Side-chain replacements in a nanobody against the toxin RelE

The nanobody covered a largely helical face of the addiction module toxin RelE from Phyllobacterium zundukense, together with part of its N-terminal strand. This surface mixed charged and polar side chains with leucines and a tyrosine. All structures were models, and all binding outcomes were predicted from them rather than measured.

Target sequence: MKQLKFLGDSIKRLRDFPAFARQDAGYQLDKVQRGEEPDDYKPMPSISRGVAEIRIWDDSGTYRLIYTAKMPDAVCVLSVFQKKTQTTRAQEIRLA

Starting nanobody: EVQLVESGGGLVQAGGSLRLSCVASGITVSLSVLAWYRQPPGNERDWVATIYRDKTDYADSVKGRFTVSRDNAKNTLYLQMNSLEPEDTATYYCWDLFNQIWGQGTLVTVSS

The predicted pose of the binder on its target:
């Protein structure tokens, strides 16, 4: 099982999710740690190969986790955010 | 400080039942993503079940035989294991996703 690592302020942002969204996100990350695919994700080759976006749908809004599992011993969470408009926060993704 | 303490393991005959407990401190089980894993002798840890929110998920090998649940008042996670088979012999671990911590484990031995 791979170790879970949070880059930048991503763990702080994840802990600030509403309780149900945070737990849904945690479940998806648990699946990735054990080598499974998230239930709803999108590859993000525009950032880098092996990078993908987990999509979390909640009553309070839509949440995104940008991650990579290409390393043999780690899953890295690069960026975490709530989608506030149809325009994704490109700054958050680029900092990943 | 987050701690998970498993108990309830033991020796049981095939076809029998056991209930494992995982007492948590430093977290609230109803707000957490918690799982049971098991490590058969000489093998890697295998996922057994996960509980989060009002939802549960199980490995195919245990579906219909094992039930994960929690008691929020006691801050405790449970694994009810029924129709046990010799292949269920393992050390069973409680796991907290957000803190990335394991308990010390409880041994279950299923004899034929």
């Amino acid at each position: 099982m791979k170790q879970l690592k949070f880059l930048g302020d991503s763990i702080k942002r994840l802990r600030d999710f509403p309780a149900f969204a945070r737990q849904d996100a945690g479940y998806q990350l648990d699946k990735v740690q054990r080598g499974e695919e998230p239930d709803d994700y999108k590859p993000m080759p525009s950032i880098s190969r092996g990078v993908a976006e987990i999509r979390i749908w909640d009553d309070s809004g839509t949440y995104r986790l940008i991650y990579t599992a290409k390393m043999p011993d780690a899953v890295c969470v690069l960026s975490v955010f709530q989608k506030k408009t149809q325009t994704t926060r490109a700054q958050e993704i680029r900092l990943a | 400080e987050v701690q998970l303490v498993e108990s309830g393991g033991g020796l049981v005959q095939a076809g029998g039942s056991l209930r494992l407990s995982c007492v948590a401190s430093g977290i609230t089980v109803s707000l957490s993503v918690l799982a049971w894993y098991r490590q058969p002798p000489g093998n890697e840890r295998d996922w057994v079940a996960t509980i989060y929110r009002d939802k549960t998920d199980y490995a195919d090998s245990v579906k219909g035989r094992f039930t994960v649940s929690r008691d929020n008042a006691k801050n405790t996670l449970y694994l009810q294991m029924n129709s046990l088979e010799p292949e269920d012999t393992a050390t069973y671990y409680c796991w907290d996703l957000f803190n990335q911590i394991w308990g010390q484990g409880t041994l279950v031995t299923v004899s034929s």

Residues were numbered sequentially along each chain, not by an antibody scheme. Each step made replacements in the incumbent, the best nanobody so far, and was compared with it.

Step 1. Y to N at position 52 (CDR2) was combined with F to Q at position 98 (CDR3). Y52 had packed against target Q23, D24 and Y27, and F98 against target L14, R22 and G26. Predicted affinity fell sharply, and no reliable pose emerged. The amides probably could not replace the broad packing surfaces of the rings, although the two effects were not separated.

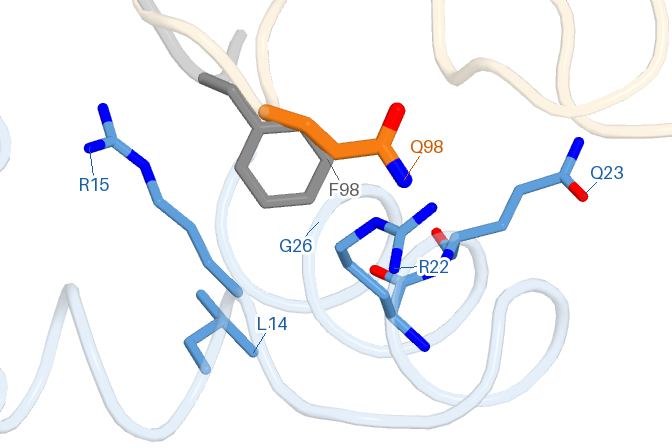
F to Q at position 98 near target L14, R22 and G26, with the old side chain gray, the new one orange and target residues blue. These views use one predicted model apiece and draw its polar contacts as dashes; only those that persist from model to model count as bonds in the text.

Step 2. The same rings, lying on target Y27 and L14 respectively, were replaced by acids: Y to D at position 52 and F to E at position 98. The variant was a far poorer predicted binder and could not be placed with confidence. Nearby target arginines apparently did not compensate for the lost packing, and D52 may have been repelled by target D24.

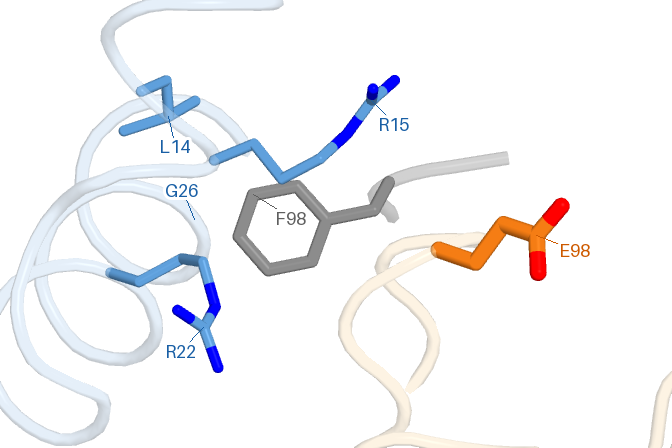
F to E at position 98, with target L14, R15, R22 and G26.

Step 3. The replacement was R to M at position 53 (CDR2). R53 had packed on target F20, Q23 and D24, with a salt bridge to D24 and a backbone hydrogen bond to Q23. The result was inferior by the score. M53 kept the F20 and Q23 contacts but lost D24, while binder F98 gained a backbone hydrogen bond to target R15. A long side chain left beside the acid without a balancing charge may explain the loss.

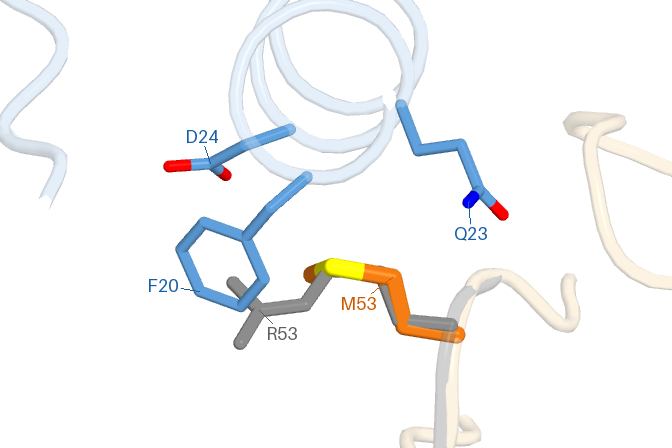
R to M at position 53, with target F20, Q23 and D24.

Step 4. L to A at position 31 (CDR1) accompanied Q to Y at position 100 (CDR3). L31 had only grazed target A19, R22 and Q23, whereas Q100 had packed on target L4 and hydrogen-bonded to its backbone and to Q33. The pair was predicted to destabilize the complex greatly, and no dependable pose was found. The more extensive contacts of Q100 made its replacement the likelier cause.

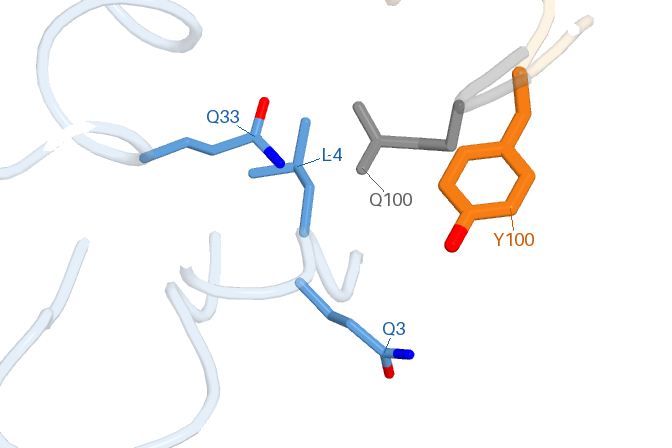
Q to Y at position 100, with target Q3, L4 and Q33.

Step 5. CDR1 received S to T at position 32 and V to L at position 33. S32 had scarcely reached target Q23, and V33 had packed on Q23 and G26. The modelled interface improved, and this variant became the incumbent. T32 remained peripheral, while L33 lay on target G26, Y27 and D30. Binder S30 gained a backbone hydrogen bond to target Q23, Y37 reached target R34, and R53 added a salt bridge to target D58. Some contacts disappeared, including the bond from Q100 to target Q33. The gain could not be assigned to either replacement.

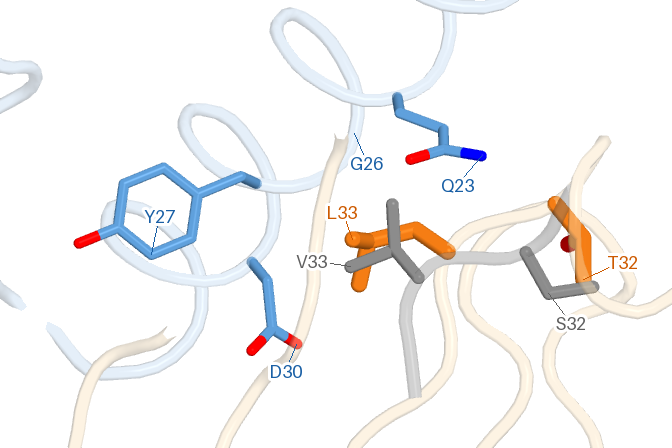
V to L at position 33 and S to T at position 32, with target Q23, G26, Y27 and D30.

Step 6. Y to L at position 52 was paired with R to M at position 53. Y52 had rested on target Q23 and Y27, and R53 had formed salt bridges with target D24 and D58. Predicted affinity dropped steeply, leaving no trustworthy pose. M53 alone had cost less in step 3, which suggested that leucine was a poor substitute for the flat ring.

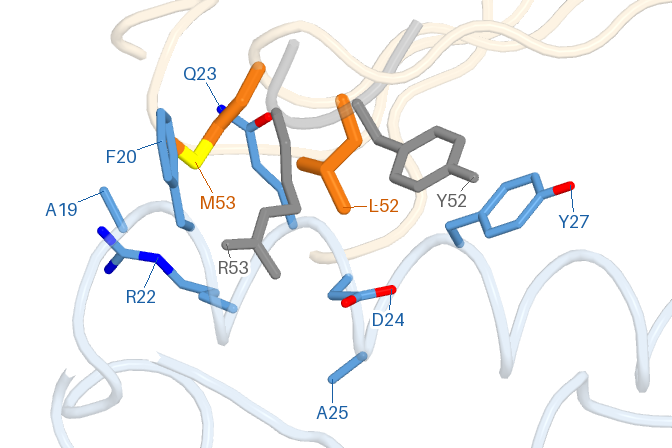
Y to L at position 52 and R to M at position 53, overlaid on the earlier design's pose, with target residues including F20, Q23, D24 and Y27.

Step 7. This step combined L to V at position 33 with Y to H at position 52. L33 had covered target G26, Y27 and D30, and Y52 had covered Q23 and Y27. The variant was far inferior by the score, with an uncertain placement. Valine had been compatible with the starting complex, so the smaller, more polar histidine ring was the stronger suspect.

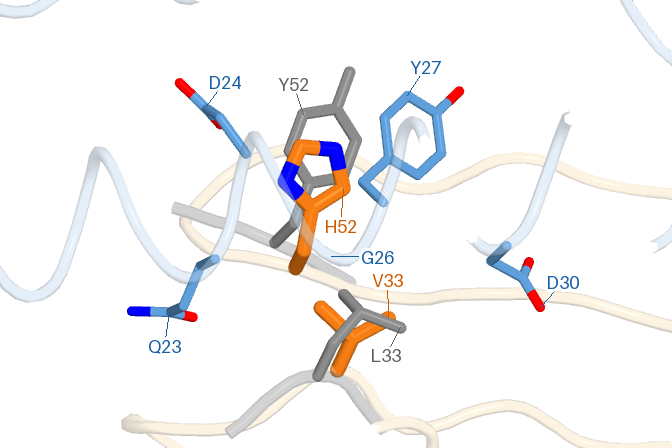
L to V at position 33 and Y to H at position 52, with target Q23, D24, G26, Y27 and D30.

Step 8. R to K at position 53 altered the side chain that bridged target D24 and D58. Predicted affinity was essentially unchanged, and the incumbent stayed. K53 retained the packing, the backbone bond to Q23 and the D24 salt bridge. The lost link to D58 therefore seemed to matter little.

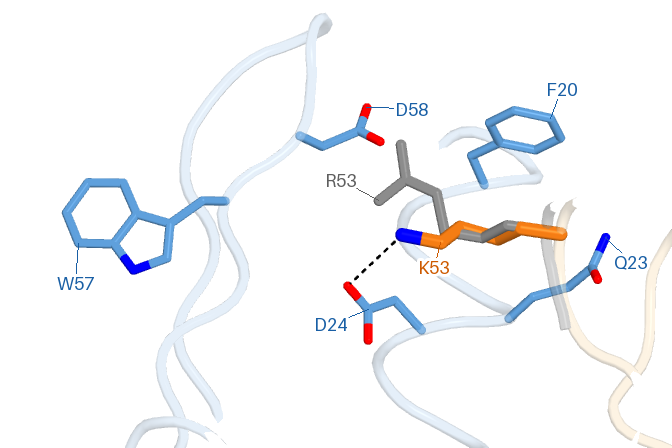
R to K at position 53, with target F20, Q23, D24 and D58.

Step 9. L to E at position 31 replaced a residue whose backbone hydrogen-bonded to target R22. The modelled interface neither improved nor deteriorated, and leucine was retained. E31 made the same bond without forming a salt bridge, consistent with a contact that depended little on the side chain.

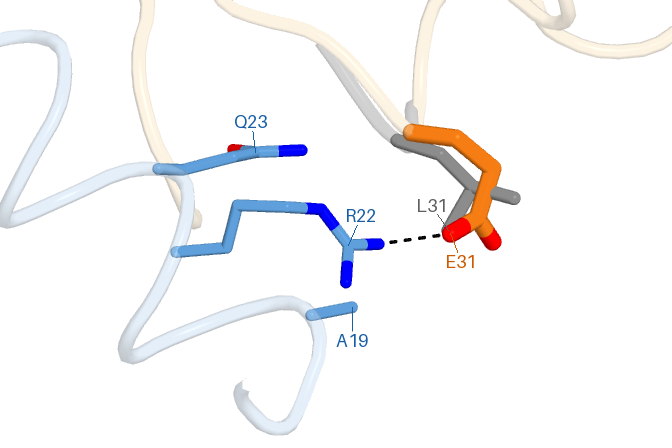
L to E at position 31, with target A19, R22 and Q23.

Step 10. The replacement was T to Y at position 50 (CDR2), where threonine had packed on target Y27. This gave a much poorer predicted binder with no credible pose. The large ring probably did not fit the space between the nanobody and the helix.

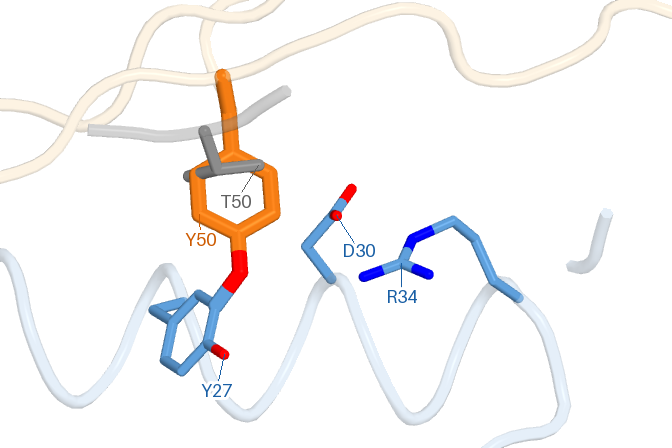
T to Y at position 50, with target Y27, D30 and R34.

Step 11. R to G at position 53 was made with L to F at position 97 (CDR3). R53 had engaged target F20, Q23, D24 and D58, and L97 had packed on target L4, G26, L29 and D30. Predicted affinity rose, and both replacements were carried forward. G53 kept only the backbone bond to Q23, while F97 contacted the same residues as leucine. Binder Y52 regained target D24, and Q100 regained its bond to target Q33. The ring may have filled its site better, or glycine may have let CDR2 settle. In either case, the salt bridges were dispensable in this combination.

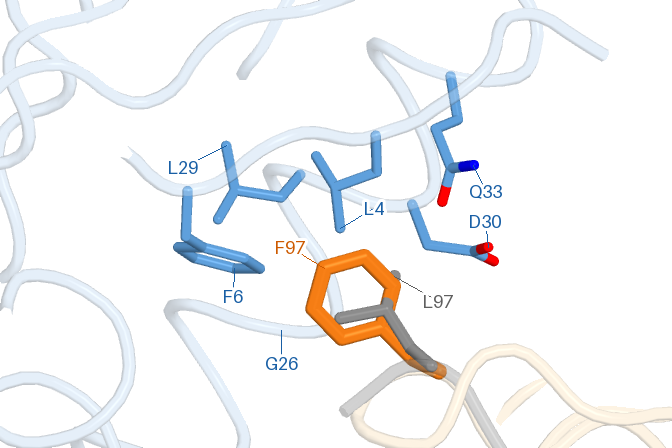
L to F at position 97, with target L4, G26, L29 and D30.

Step 12. L to E at position 31 was repeated in the new incumbent, where L31 still bonded to target R22 through its backbone. The variant was about equal by the score and was not adopted. The bond persisted, again suggesting little role for the side chain.

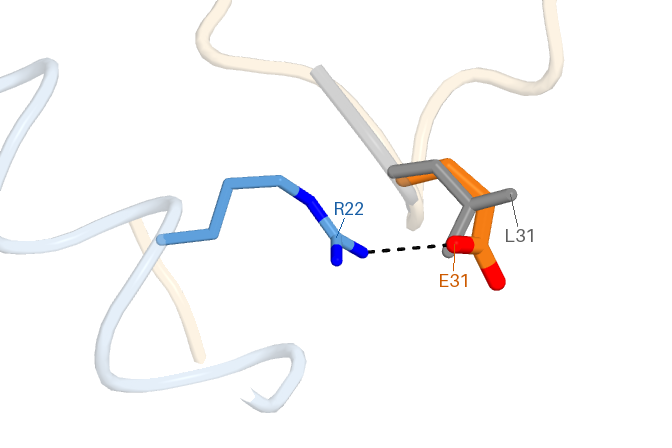
L to E at position 31, with target R22.

Step 13. F to N at position 97 replaced the ring lying on target L4, G26, L29 and D30. The modelled interface deteriorated severely. N97 hydrogen-bonded to D30 but reached neither leucine. Contacts shifted elsewhere, and binder Y37 and F98 lost their bonds to target D30 and R15, respectively. The new polar contact apparently could not offset the lost hydrophobic packing.

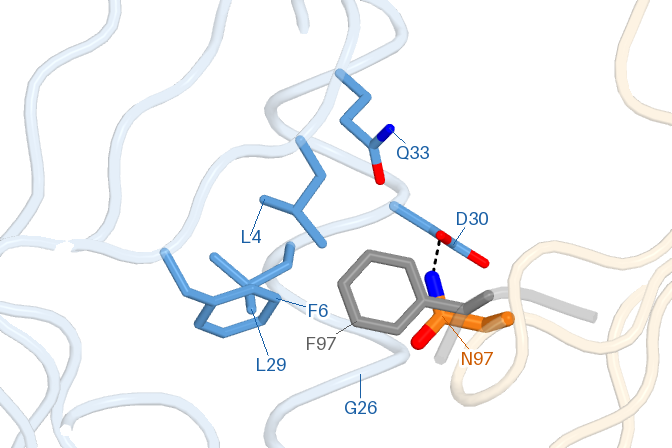
F to N at position 97, with target L4, G26, L29 and D30.

Step 14. L to V at position 33 was made alone, at a residue now packing on target G26 and Y27. The variant was a better predicted binder and became the incumbent. V33 kept both contacts and added target Q23, although binder G53 lost its backbone bond to that residue. Valine may have fitted the helix more closely in this background. The result also pointed to H52 as the problem in step 7.

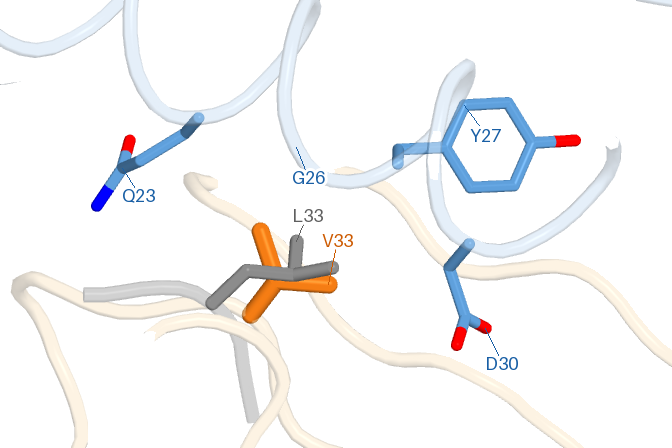
L to V at position 33, with target Q23, G26, Y27 and D30.

Step 15. T to N at position 32 was combined with Q to L at position 100. T32 had only brushed target Q23, while Q100 had packed on target L4 and bonded to Q33. Predicted affinity fell greatly. N32 stayed marginal, and L100 hardly reached L4. Binder F97 gained target F6, but V33 lost target Y27 and W95 lost target M1 and D30. Removing the glutamine probably unsettled this edge of the interface, though its effect was not isolated.

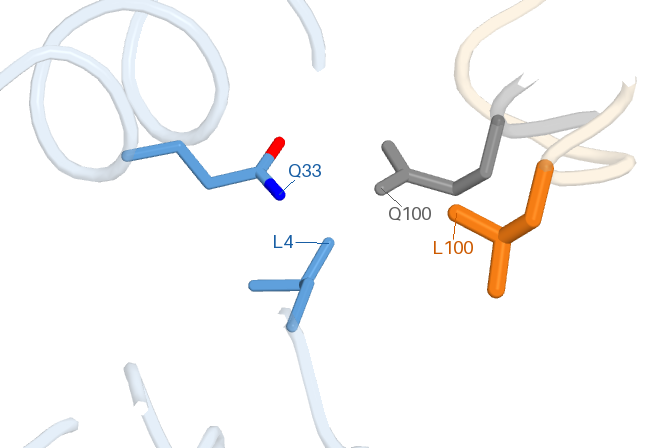
Q to L at position 100, with target L4 and Q33.

Step 16. S to F at position 30 (CDR1) was paired with Y to E at position 52. S30 had made a backbone bond to target Q23, and Y52 had packed on Q23, D24 and Y27. The replacements were predicted to destabilize the complex strongly, and modelling settled on no reliable pose. Lost ring packing and an acid beside D24 were plausible causes, as was the bulk of F30.

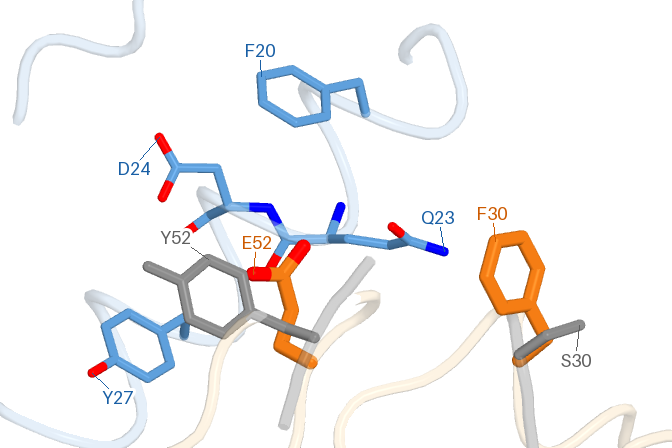
Y to E at position 52 and S to F at position 30, with target F20, Q23, D24 and Y27.

The best design came from step 14. It was a far better predicted binder than the start, and its interface was modelled with confidence. It carried T32, G53 and F97, with position 33 restored to valine.

Final nanobody: EVQLVESGGGLVQAGGSLRLSCVASGITVSLTVLAWYRQPPGNERDWVATIYGDKTDYADSVKGRFTVSRDNAKNTLYLQMNSLEPEDTATYYCWDFFNQIWGQGTLVTVSS

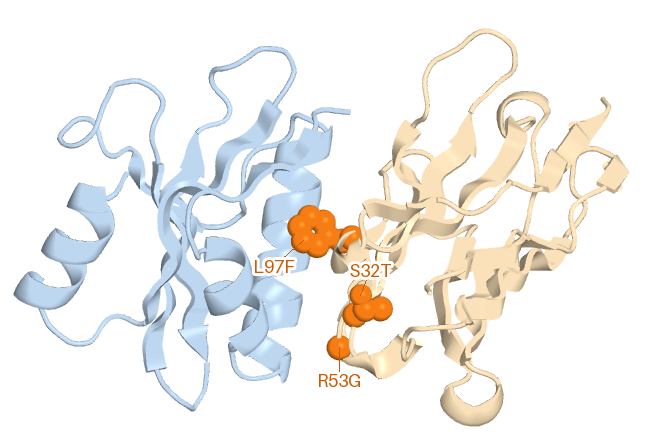
The final complex, with the target pale blue, the binder pale orange and side chains differing from the start as orange spheres.

Overall, the predictions favored close hydrophobic packing along the target helix. Binder position 97 suited a large nonpolar side chain over target L4, G26 and L29, and compact V33 fitted against Q23, G26 and Y27. They also favored keeping Y52 on target Q23, D24 and Y27, F98 on target L14, R22 and G26, and Q100 beside target L4 and Q33, although these three were only ever replaced in paired changes. Framework Y37 and CDR3 W95 supplied hydrogen bonds to target D30, and W47, D57 and W102 contacted target R34, Y27 and M1, respectively, but none was varied. Position 31 tolerated an acid, and position 53 needed no charge when glycine accompanied F97. The predictions argued against a bulky ring at position 50 and against smaller or polar replacements for the interface rings, even where a new hydrogen bond formed.